# Mutations in a minibinder against a flavodoxin-like domain-containing protein

The target is a flavodoxin-like domain-containing protein from Pseudomonadota.

Target sequence: MADARILVVYYSRTGTTRKVAKSLAAALHCDSEEVVETSSRSGMFGYLRSVIDARRQVPSRIVAGASDPSLYDLIVIGTPVWAWSLSSPVRAYLLANKPRLPAVAFFCTLGGAGSDQAFGQMQEVVGKRPVGCLSITARDVASEKYAPQLVTFVETLQRTLAEDRSTATSVA

Starting binder sequence: MKKFSKEEKKEIKEKIEEAVTEQFEISLDILMELLQKANGGKFGEETDKKFEKYAEIIMKAFEKFKNRLMKRVDSKEEKEAR

Folding the sequences together gives this model.
Amino acid sequence: MADARILVVYYSRTGTTRKVAKSLAAALHCDSEEVVETSSRSGMFGYLRSVIDARRQVPSRIVAGASDPSLYDLIVIGTPVWAWSLSSPVRAYLLANKPRLPAVAFFCTLGGAGSDQAFGQMQEVVGKRPVGCLSITARDVASEKYAPQLVTFVETLQRTLAEDRSTATSVA
Amino acid sequence: MKKFSKEEKKEIKEKIEEAVTEQFEISLDILMELLQKANGGKFGEETDKKFEKYAEIIMKAFEKFKNRLMKRVDSKEEKEAR
């Protein structure tokens, strides 16, 4: 029986999304890969530019990733949400890798609202329905109050992958 | 009894940067929500122009506040030694 191959791919401007991504990868016992922009988004000006670019649905320039997503059974894609939109670097990743993406799942971090809209944009770009979605507020990340949501999400993903492999030979 | 070390000043400045940036982000999220509501629940070119204009004003105000806090951290050791 082959183990499901999962990769967590994420962008993080200030570390909030990275913290969730690392927790998720640990819980799934899988690798993670950070989407890296060629330009910095740090500070207040960086946030303003990030919001404007996300609103305009403009992909940013990113460094080519090390991992080939077609070698995995599931890619879990994480984004901060700005102005009810997915981040420009994640949009760039999805556009660049669309024909090679297997099953997908989404997660996001946000300050207020907009996760449903951002997930809708991600689904539109990818062209397939995610097997699950998780949104966590930046406050819950900072206070480390997201473990139950993360566990539920992991269980959903594992159940879906097990169902896809239901024709595999059972071992007694 | 120890004053702020170089390492402590660096840590404090990083926390100030993070806190001020977080409050700025919250302010922009609120601004966007208010502009969306004022425009019938829609985003559009005029709403985006207003957002960028007001966001710049807000950013400049937060930058001034942040810089004032940073100056106090930098000079606290010197002023306390008078």
């Amino acid at each position: 029986m082959a183990d499901a191959r999962i990769l967590v791919v994420y962008y993080s401007r200030t570390g909030t999304t990275r913290k969730v991504a690392k927790s998720l990868a640990a819980a799934l016992h899988c690798d993670s890969e950070e989407v890296v922009e060629t330009s910095s988004r740090s500070g207040m000006f960086g946030y303003l530019r990030s919001v404007i670019d996300a609103r305009r649905q403009v992909p940013s320039r990113i460094v080519a990733g090390a991992s080939d997503p077609s070698l995995y059974d599931l890619i879990v894609i994480g984004t901060p949400v700005w102005a009810w939109s997915l981040s420009s670097p994640v949009r760039a990743y999805l556009l660049a890798n669309k024909p090679r993406l297997p099953a997908v799942a989404f997660f996001c971090t946000l300050g207020g609202a907009g996760s449903d809209q951002a997930f809708g944009q991600m689904q539109e770009v990818v062209g397939k329905r995610p097997v699950g979605c998780l949104s966590i507020t930046a406050r819950d990340v900072a206070s480390e109050k997201y473990a139950p949501q993360l566990v539920t999400f992991v269980e959903t993903l594992q159940r879906t992958l097990a169902e896809d492999r239901s024709t595999a030979t059972s071992v007694a | 009894m120890k004053k702020f070390s170089k390492e402590e000043k660096k840590e404090i400045k990083e926390k100030i940067e993070e806190a001020v940036t977080e409050q700025f982000e919250i302010s922009l999220d609120i601004l966007m929500e208010l502009l969306q509501k004022a425009n019938g629940g829609k985003f559009g070119e005029e709403t985006d122009k207003k957002f960028e204009k007001y966001a710049e004003i807000i950013m400049k105000a937060f930058e001034k506040f942040k810089n004032r806090l940073m100056k106090r951290v930098d000079s606290k050791e010197e002023k306390e030694a008078r």

All structures and binding outcomes described here are computational predictions, not measurements.

## Step 1: E25F

The E25F mutation in the binder's first helix underperforms the starting sequence in silico. E25 forms a salt bridge with target R13 and lies against target Y47, whereas phenylalanine keeps only the Y47 contact. A rigid, nonpolar ring may suit this spot beside an arginine less well than a flexible polar side chain. The starting design remains the parent sequence.

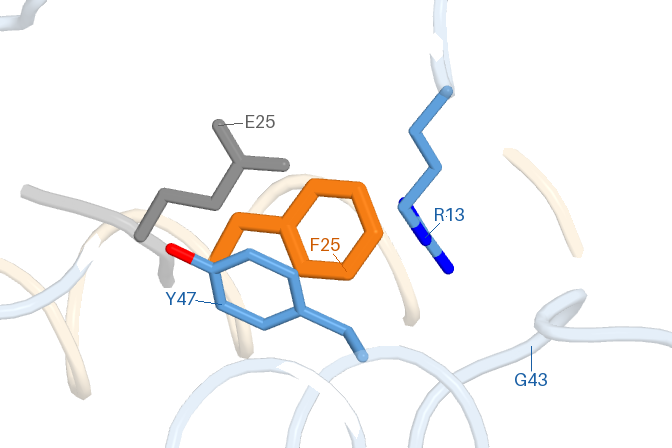
E25F near target R13, G43 and Y47, with the old side chain in gray, the new one in orange and target residues in blue. Dashes in these pictures mark polar contacts in a single prediction; the text counts only contacts that most of the models share.

## Step 2: F24V

With F24V, also in the first helix, predicted affinity falls sharply. Valine still touches target M44, as phenylalanine does, but binder V20 and F62 both lose contact with that methionine. The large ring probably organizes a hydrophobic cluster around M44 that a short, branched side chain cannot support. The mutation is dropped.

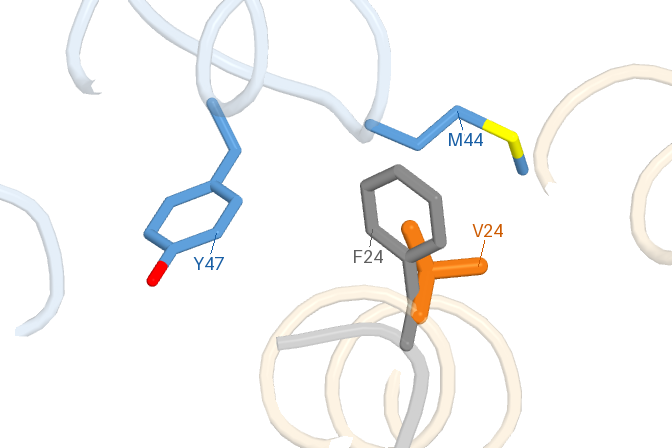
F24V beside target M44 and Y47.

## Step 3: E33S/Q36M

E33S/Q36M, further along the first helix, ranks better and becomes the parent sequence. E33 has no stable contact with the target, while S33 just grazes target W84. M36 rests against that tryptophan as Q36 does, but offers a nonpolar thioether in place of an amide. Either change could make a better setting for the indole ring, and their contributions cannot be separated.

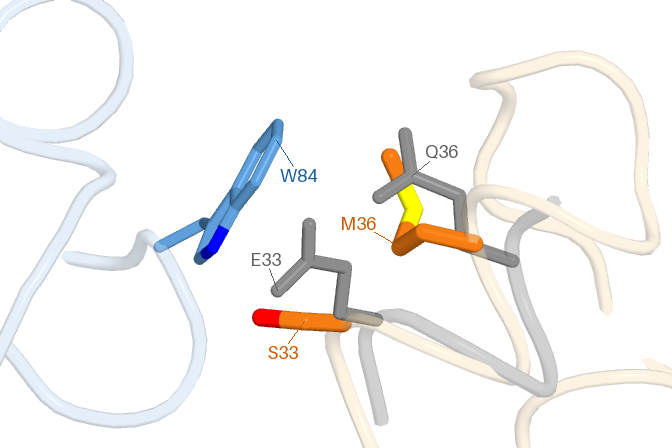
E33S/Q36M beside target W84.

## Step 4: E25S/K66V

E25S/K66V, with a mutation in each helix, is predicted to be highly damaging and is discarded. S25 still meets target Y47 but has no salt bridge to target R13, and V66 loses the lysine's contact with target M44. Binder D48 gains packing against target R55, but the hydrogen bond from binder D29 to Y47 disappears, as do contacts from binder T21 to target G43 and binder L28 to target L48. The first helix seems to sit less well, though neither mutation can be singled out.

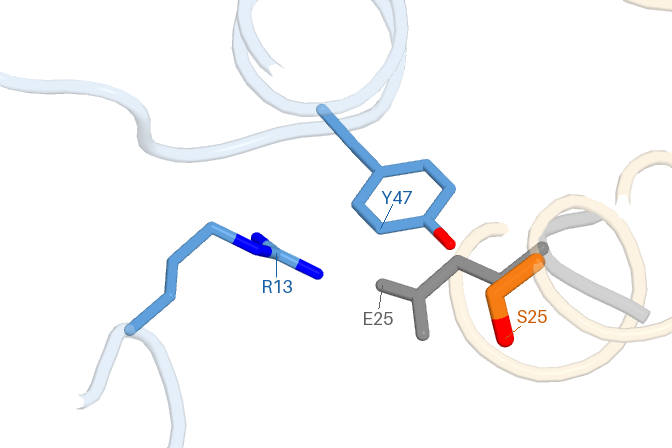
E25S near target R13 and Y47.

## Step 5: L28K/E63M

Predicted binding is greatly reduced by L28K/E63M, so the parent sequence stands. In the first helix, L28 lies against target Y47 and L48; lysine instead touches target Y47 and V51 and hydrogen-bonds to the tyrosine. The binder's D29 loses its own bond to Y47, and its T21 leaves target G43. In the second helix, M63 touches target M44 just as E63 does. Placing a charge in a hydrophobic patch is a plausible cause, but it is not tested alone.

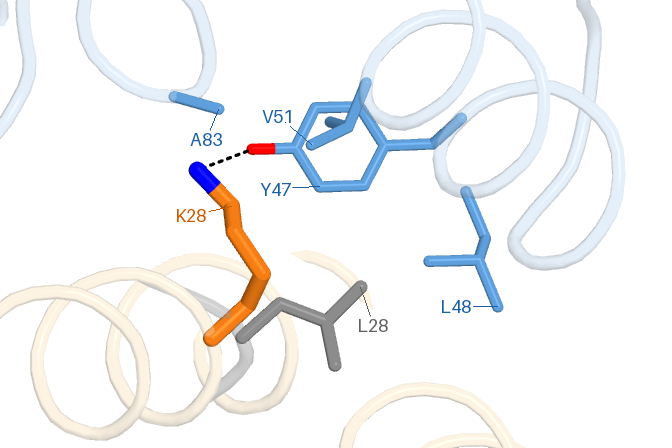
L28K among target Y47, L48, V51 and A83.

## Step 6: M59I/F62S

M59I/F62S in the second helix leaves predicted binding essentially unchanged and is not adopted. I59 keeps the methionine's contacts with target M44 and F45 but does not reach target L48. S62 still touches M44 despite having no ring. Binder E63 gains contact with F45, while binder K66 leaves M44. This side of the cluster appears accommodating, although the two mutations could offset each other.

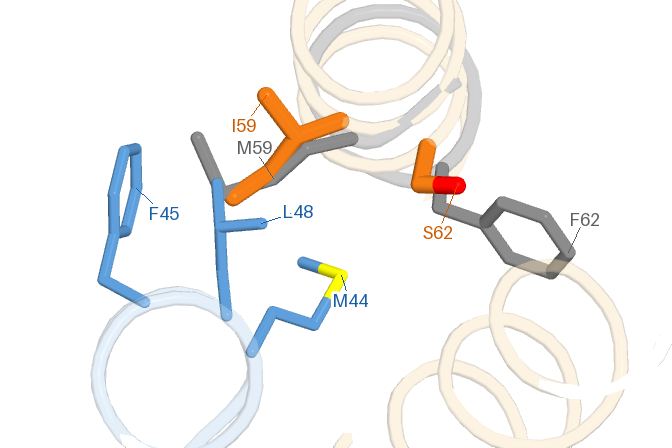
M59I/F62S beside target M44, F45 and L48.

## Step 7: E25Q

E25Q is predicted to be tolerated, with no gain over the parent sequence, which is retained. Glutamine keeps the contact with target Y47 and gives up the salt bridge to target R13, while binder D48 picks up packing against target R55. The charge therefore looks dispensable. Taken with E25F, this suggests that polarity and shape matter more at position 25 than ion pairing.

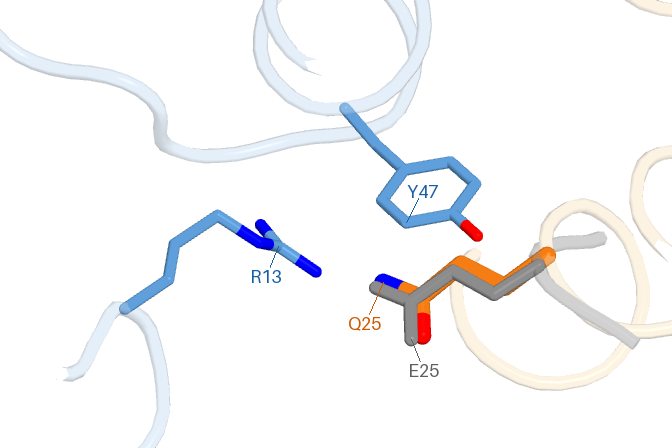
E25Q near target R13 and Y47.

## Step 8: E56W

Predicted affinity holds steady with E56W in the second helix. Glutamate only skims target L48, whereas tryptophan lies against both target F45 and L48. The added hydrophobic contact brings no evident benefit, for reasons the contacts do not reveal, and E56 stays.

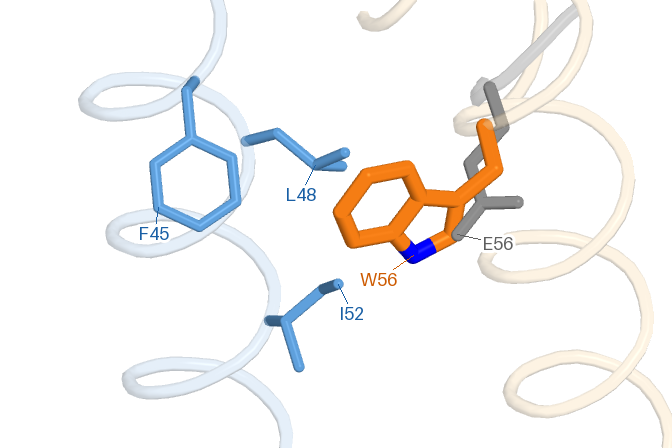
E56W beside target F45, L48 and I52.

## Step 9: F24Y

F24Y ranks about level with the parent sequence and is not carried forward. In the parent sequence, F24 touches target M44 and L48. Tyrosine keeps only the M44 contact, and binder K66 loses its hold on that residue. The contrast with valine suggests that the aromatic ring is the important feature and that an added hydroxyl can be accommodated.

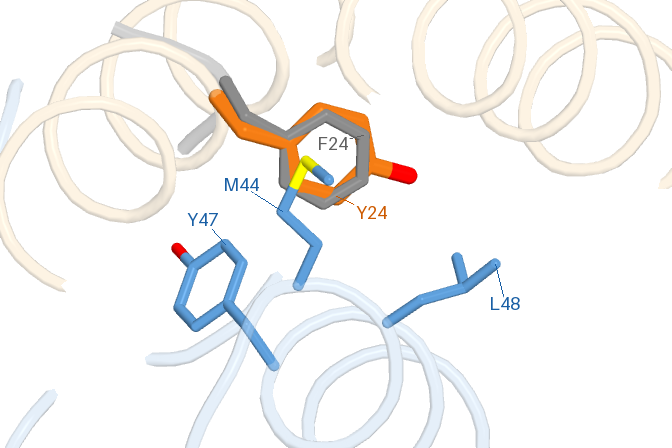
F24Y beside target M44, Y47 and L48.

## Step 10: A55V/F62Y

The second-helix pair A55V/F62Y ranks worse and is set aside. A55 makes only glancing contact with target L48, while valine presses against it. Y62 preserves the phenylalanine's contact with target M44, and binder E52 loses contact with target I52. Valine may crowd the interface, and its β-branch suits a helix less well than alanine does, but this step alone cannot assign the loss.

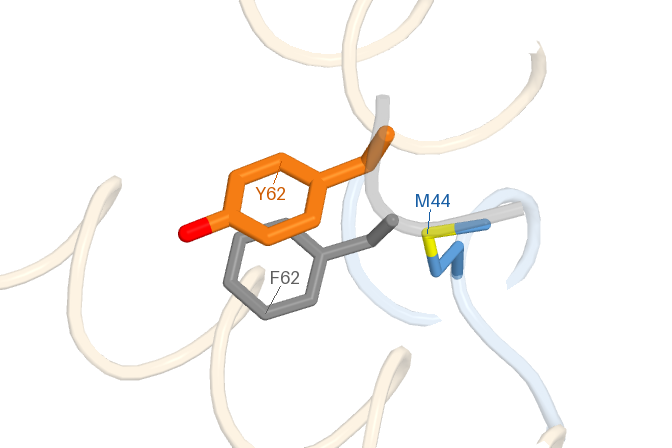
F62Y, from the A55V/F62Y pair, beside target M44.

## Step 11: F62Y

On its own, F62Y performs on a par with the parent sequence in silico and is not kept. Tyrosine meets target M44 as phenylalanine does, and binder K66 again loses that contact without apparent cost. The decline in step 10 therefore points to A55V, alone or in combination with the tyrosine.

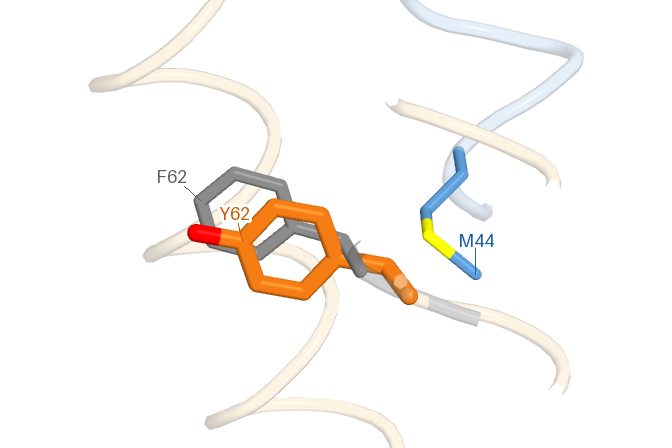
F62Y beside target M44.

## Step 12: M59Y

M59Y outperforms the parent sequence in silico and is carried forward with E33S/Q36M. Tyrosine touches target M44, F45 and L48, as methionine does, but presents a broad, rigid face to this hydrophobic patch. Further away, binder M32 gains contact with target W84, and binder F51 with target R55 and A83. The ring may fill the patch more fully and help both helices settle against the target.

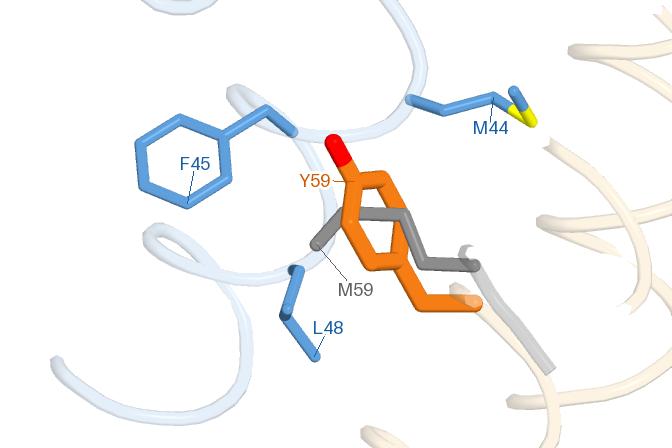
M59Y against target M44, F45 and L48.

## Step 13: K76G

Predicted binding is unchanged by K76G, late in the second helix. Neither lysine nor glycine makes a lasting contact with the target, which is consistent with the neutral result. Glycine generally destabilizes helices, and K76 is retained.

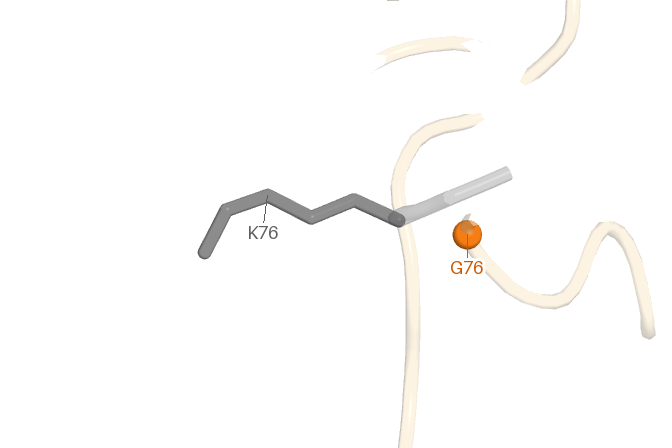
K76G, with no target residue close enough to be drawn.

## Step 14: F43Q/E52W

F43Q/E52W underperforms in silico and is rejected. In the loop between the binder's helices, F43 lies against target R55, W84 and Q117; glutamine hydrogen-bonds to R55 and Q117 but loses W84. In the second helix, W52 touches target V51, I52 and R55 but forfeits the glutamate's salt bridge with target R56. Binder F51 also leaves R55 and target A83, and binder V20 leaves target M44. The new interactions apparently fail to replace the old, though either mutation could be responsible.

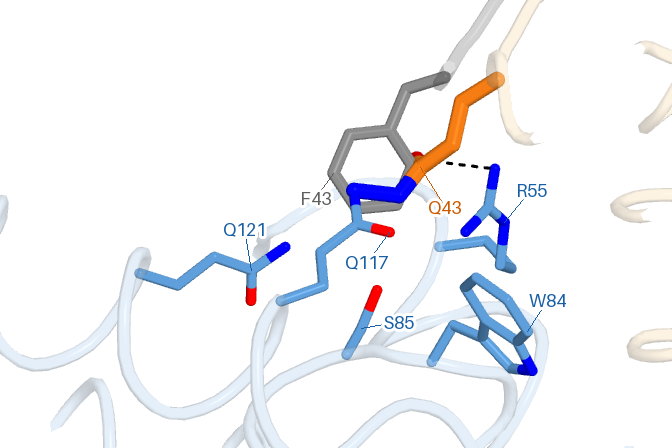
F43Q near target R55, W84, S85, Q117 and Q121.

## Step 15: F24I

F24I ranks far worse, and the parent sequence is kept. F24 now spans target M44, Y47 and L48, and isoleucine misses L48. Binder T21 loses target G43 and M44, and the bond from binder D29 to Y47 breaks. A new hydrogen bond from binder E17 to the M44 backbone and a contact between binder L28 and target V51 do not compensate. Since tyrosine also misses L48 yet is tolerated, the likelier cause is the exchange of a flat ring for a β-branched side chain.

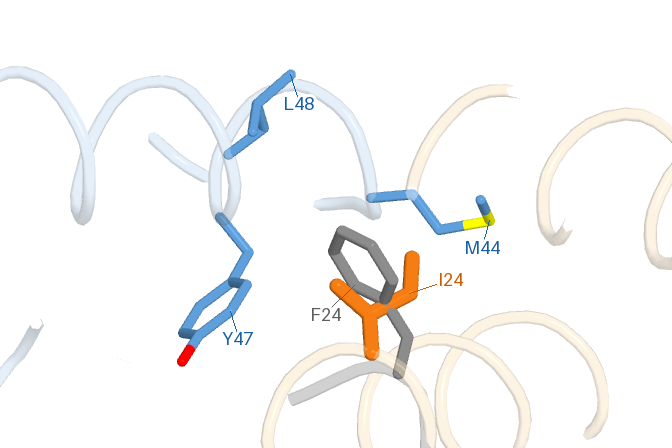
F24I beside target M44, Y47 and L48.

## Step 16: L28Y/M32I

Predicted affinity falls steeply with L28Y/M32I in the first helix, and the pair is dropped. Y28 extends the leucine's contact with target Y47 to target L48 and V51. I32 keeps target A83 but loses the methionine's contacts with target R55 and W84. Binder F24 also leaves L48, and binder F43 leaves target Q117. Crowding at position 28, shorter reach at position 32, or both could account for the result.

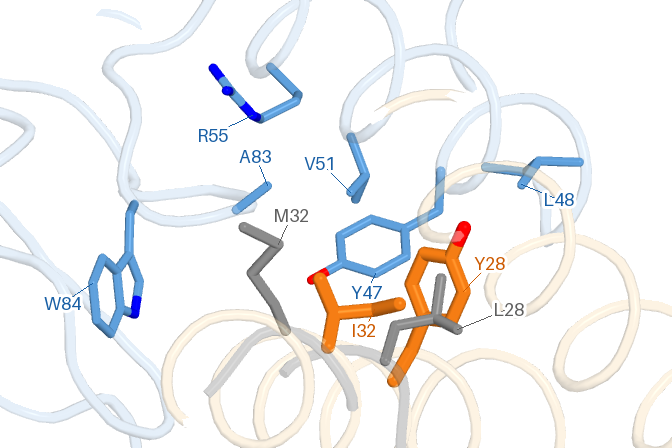
L28Y/M32I among target Y47, L48, V51, R55, A83 and W84.

## The E33S/Q36M/M59Y design

The best design overall carries E33S/Q36M/M59Y. It ranks far better than the starting sequence, and its interface is predicted with confidence.

Final binder sequence: MKKFSKEEKKEIKEKIEEAVTEQFEISLDILMSLLMKANGGKFGEETDKKFEKYAEIIYKAFEKFKNRLMKRVDSKEEKEAR

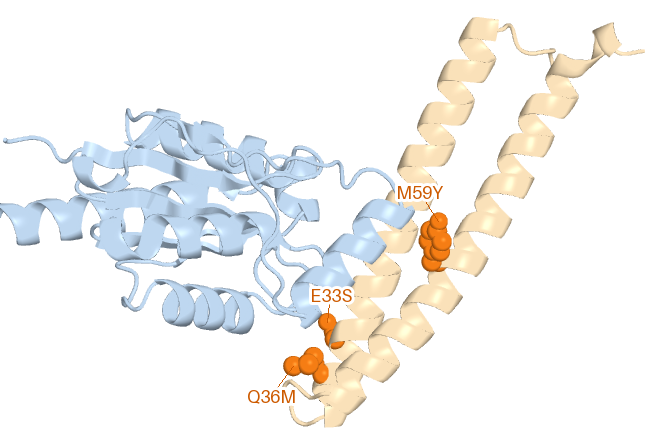
The final complex, with the target in pale blue, the binder in pale orange and the E33S/Q36M/M59Y side chains as orange spheres.

## What the predictions favor

The predictions favor aromatic side chains against the target's helical patch of M44, F45, Y47 and L48. Binder position 24 has the clearest requirement, accepting phenylalanine or tyrosine but neither valine nor isoleucine. At position 59, tyrosine is preferred to methionine. Binder V20, T21, F62 and K66 complete the surroundings of M44, although position 62 is permissive and the K66 contact appears expendable.

Around target R55, A83 and W84, the favored binder uses the largely nonpolar M32, M36, F43 and F51, together with a small S33 that hydrogen-bonds to W84 in the final model. The binder also forms salt bridges from D48 to target R55 and from E52 to target R56, and a hydrogen bond from D29 to target Y47, none of them tested in isolation. Position 25, beside target R13, does best with a long polar side chain, charged or not.

The changes to avoid are a β-branched residue at binder position 24, phenylalanine at 25 and, probably, valine in place of A55. Binder L28, M32, F43 and E52 are best retained, with the caveat that their replacements underperform only as parts of pairs. Added contacts alone, as with W56, do not ensure better predicted binding.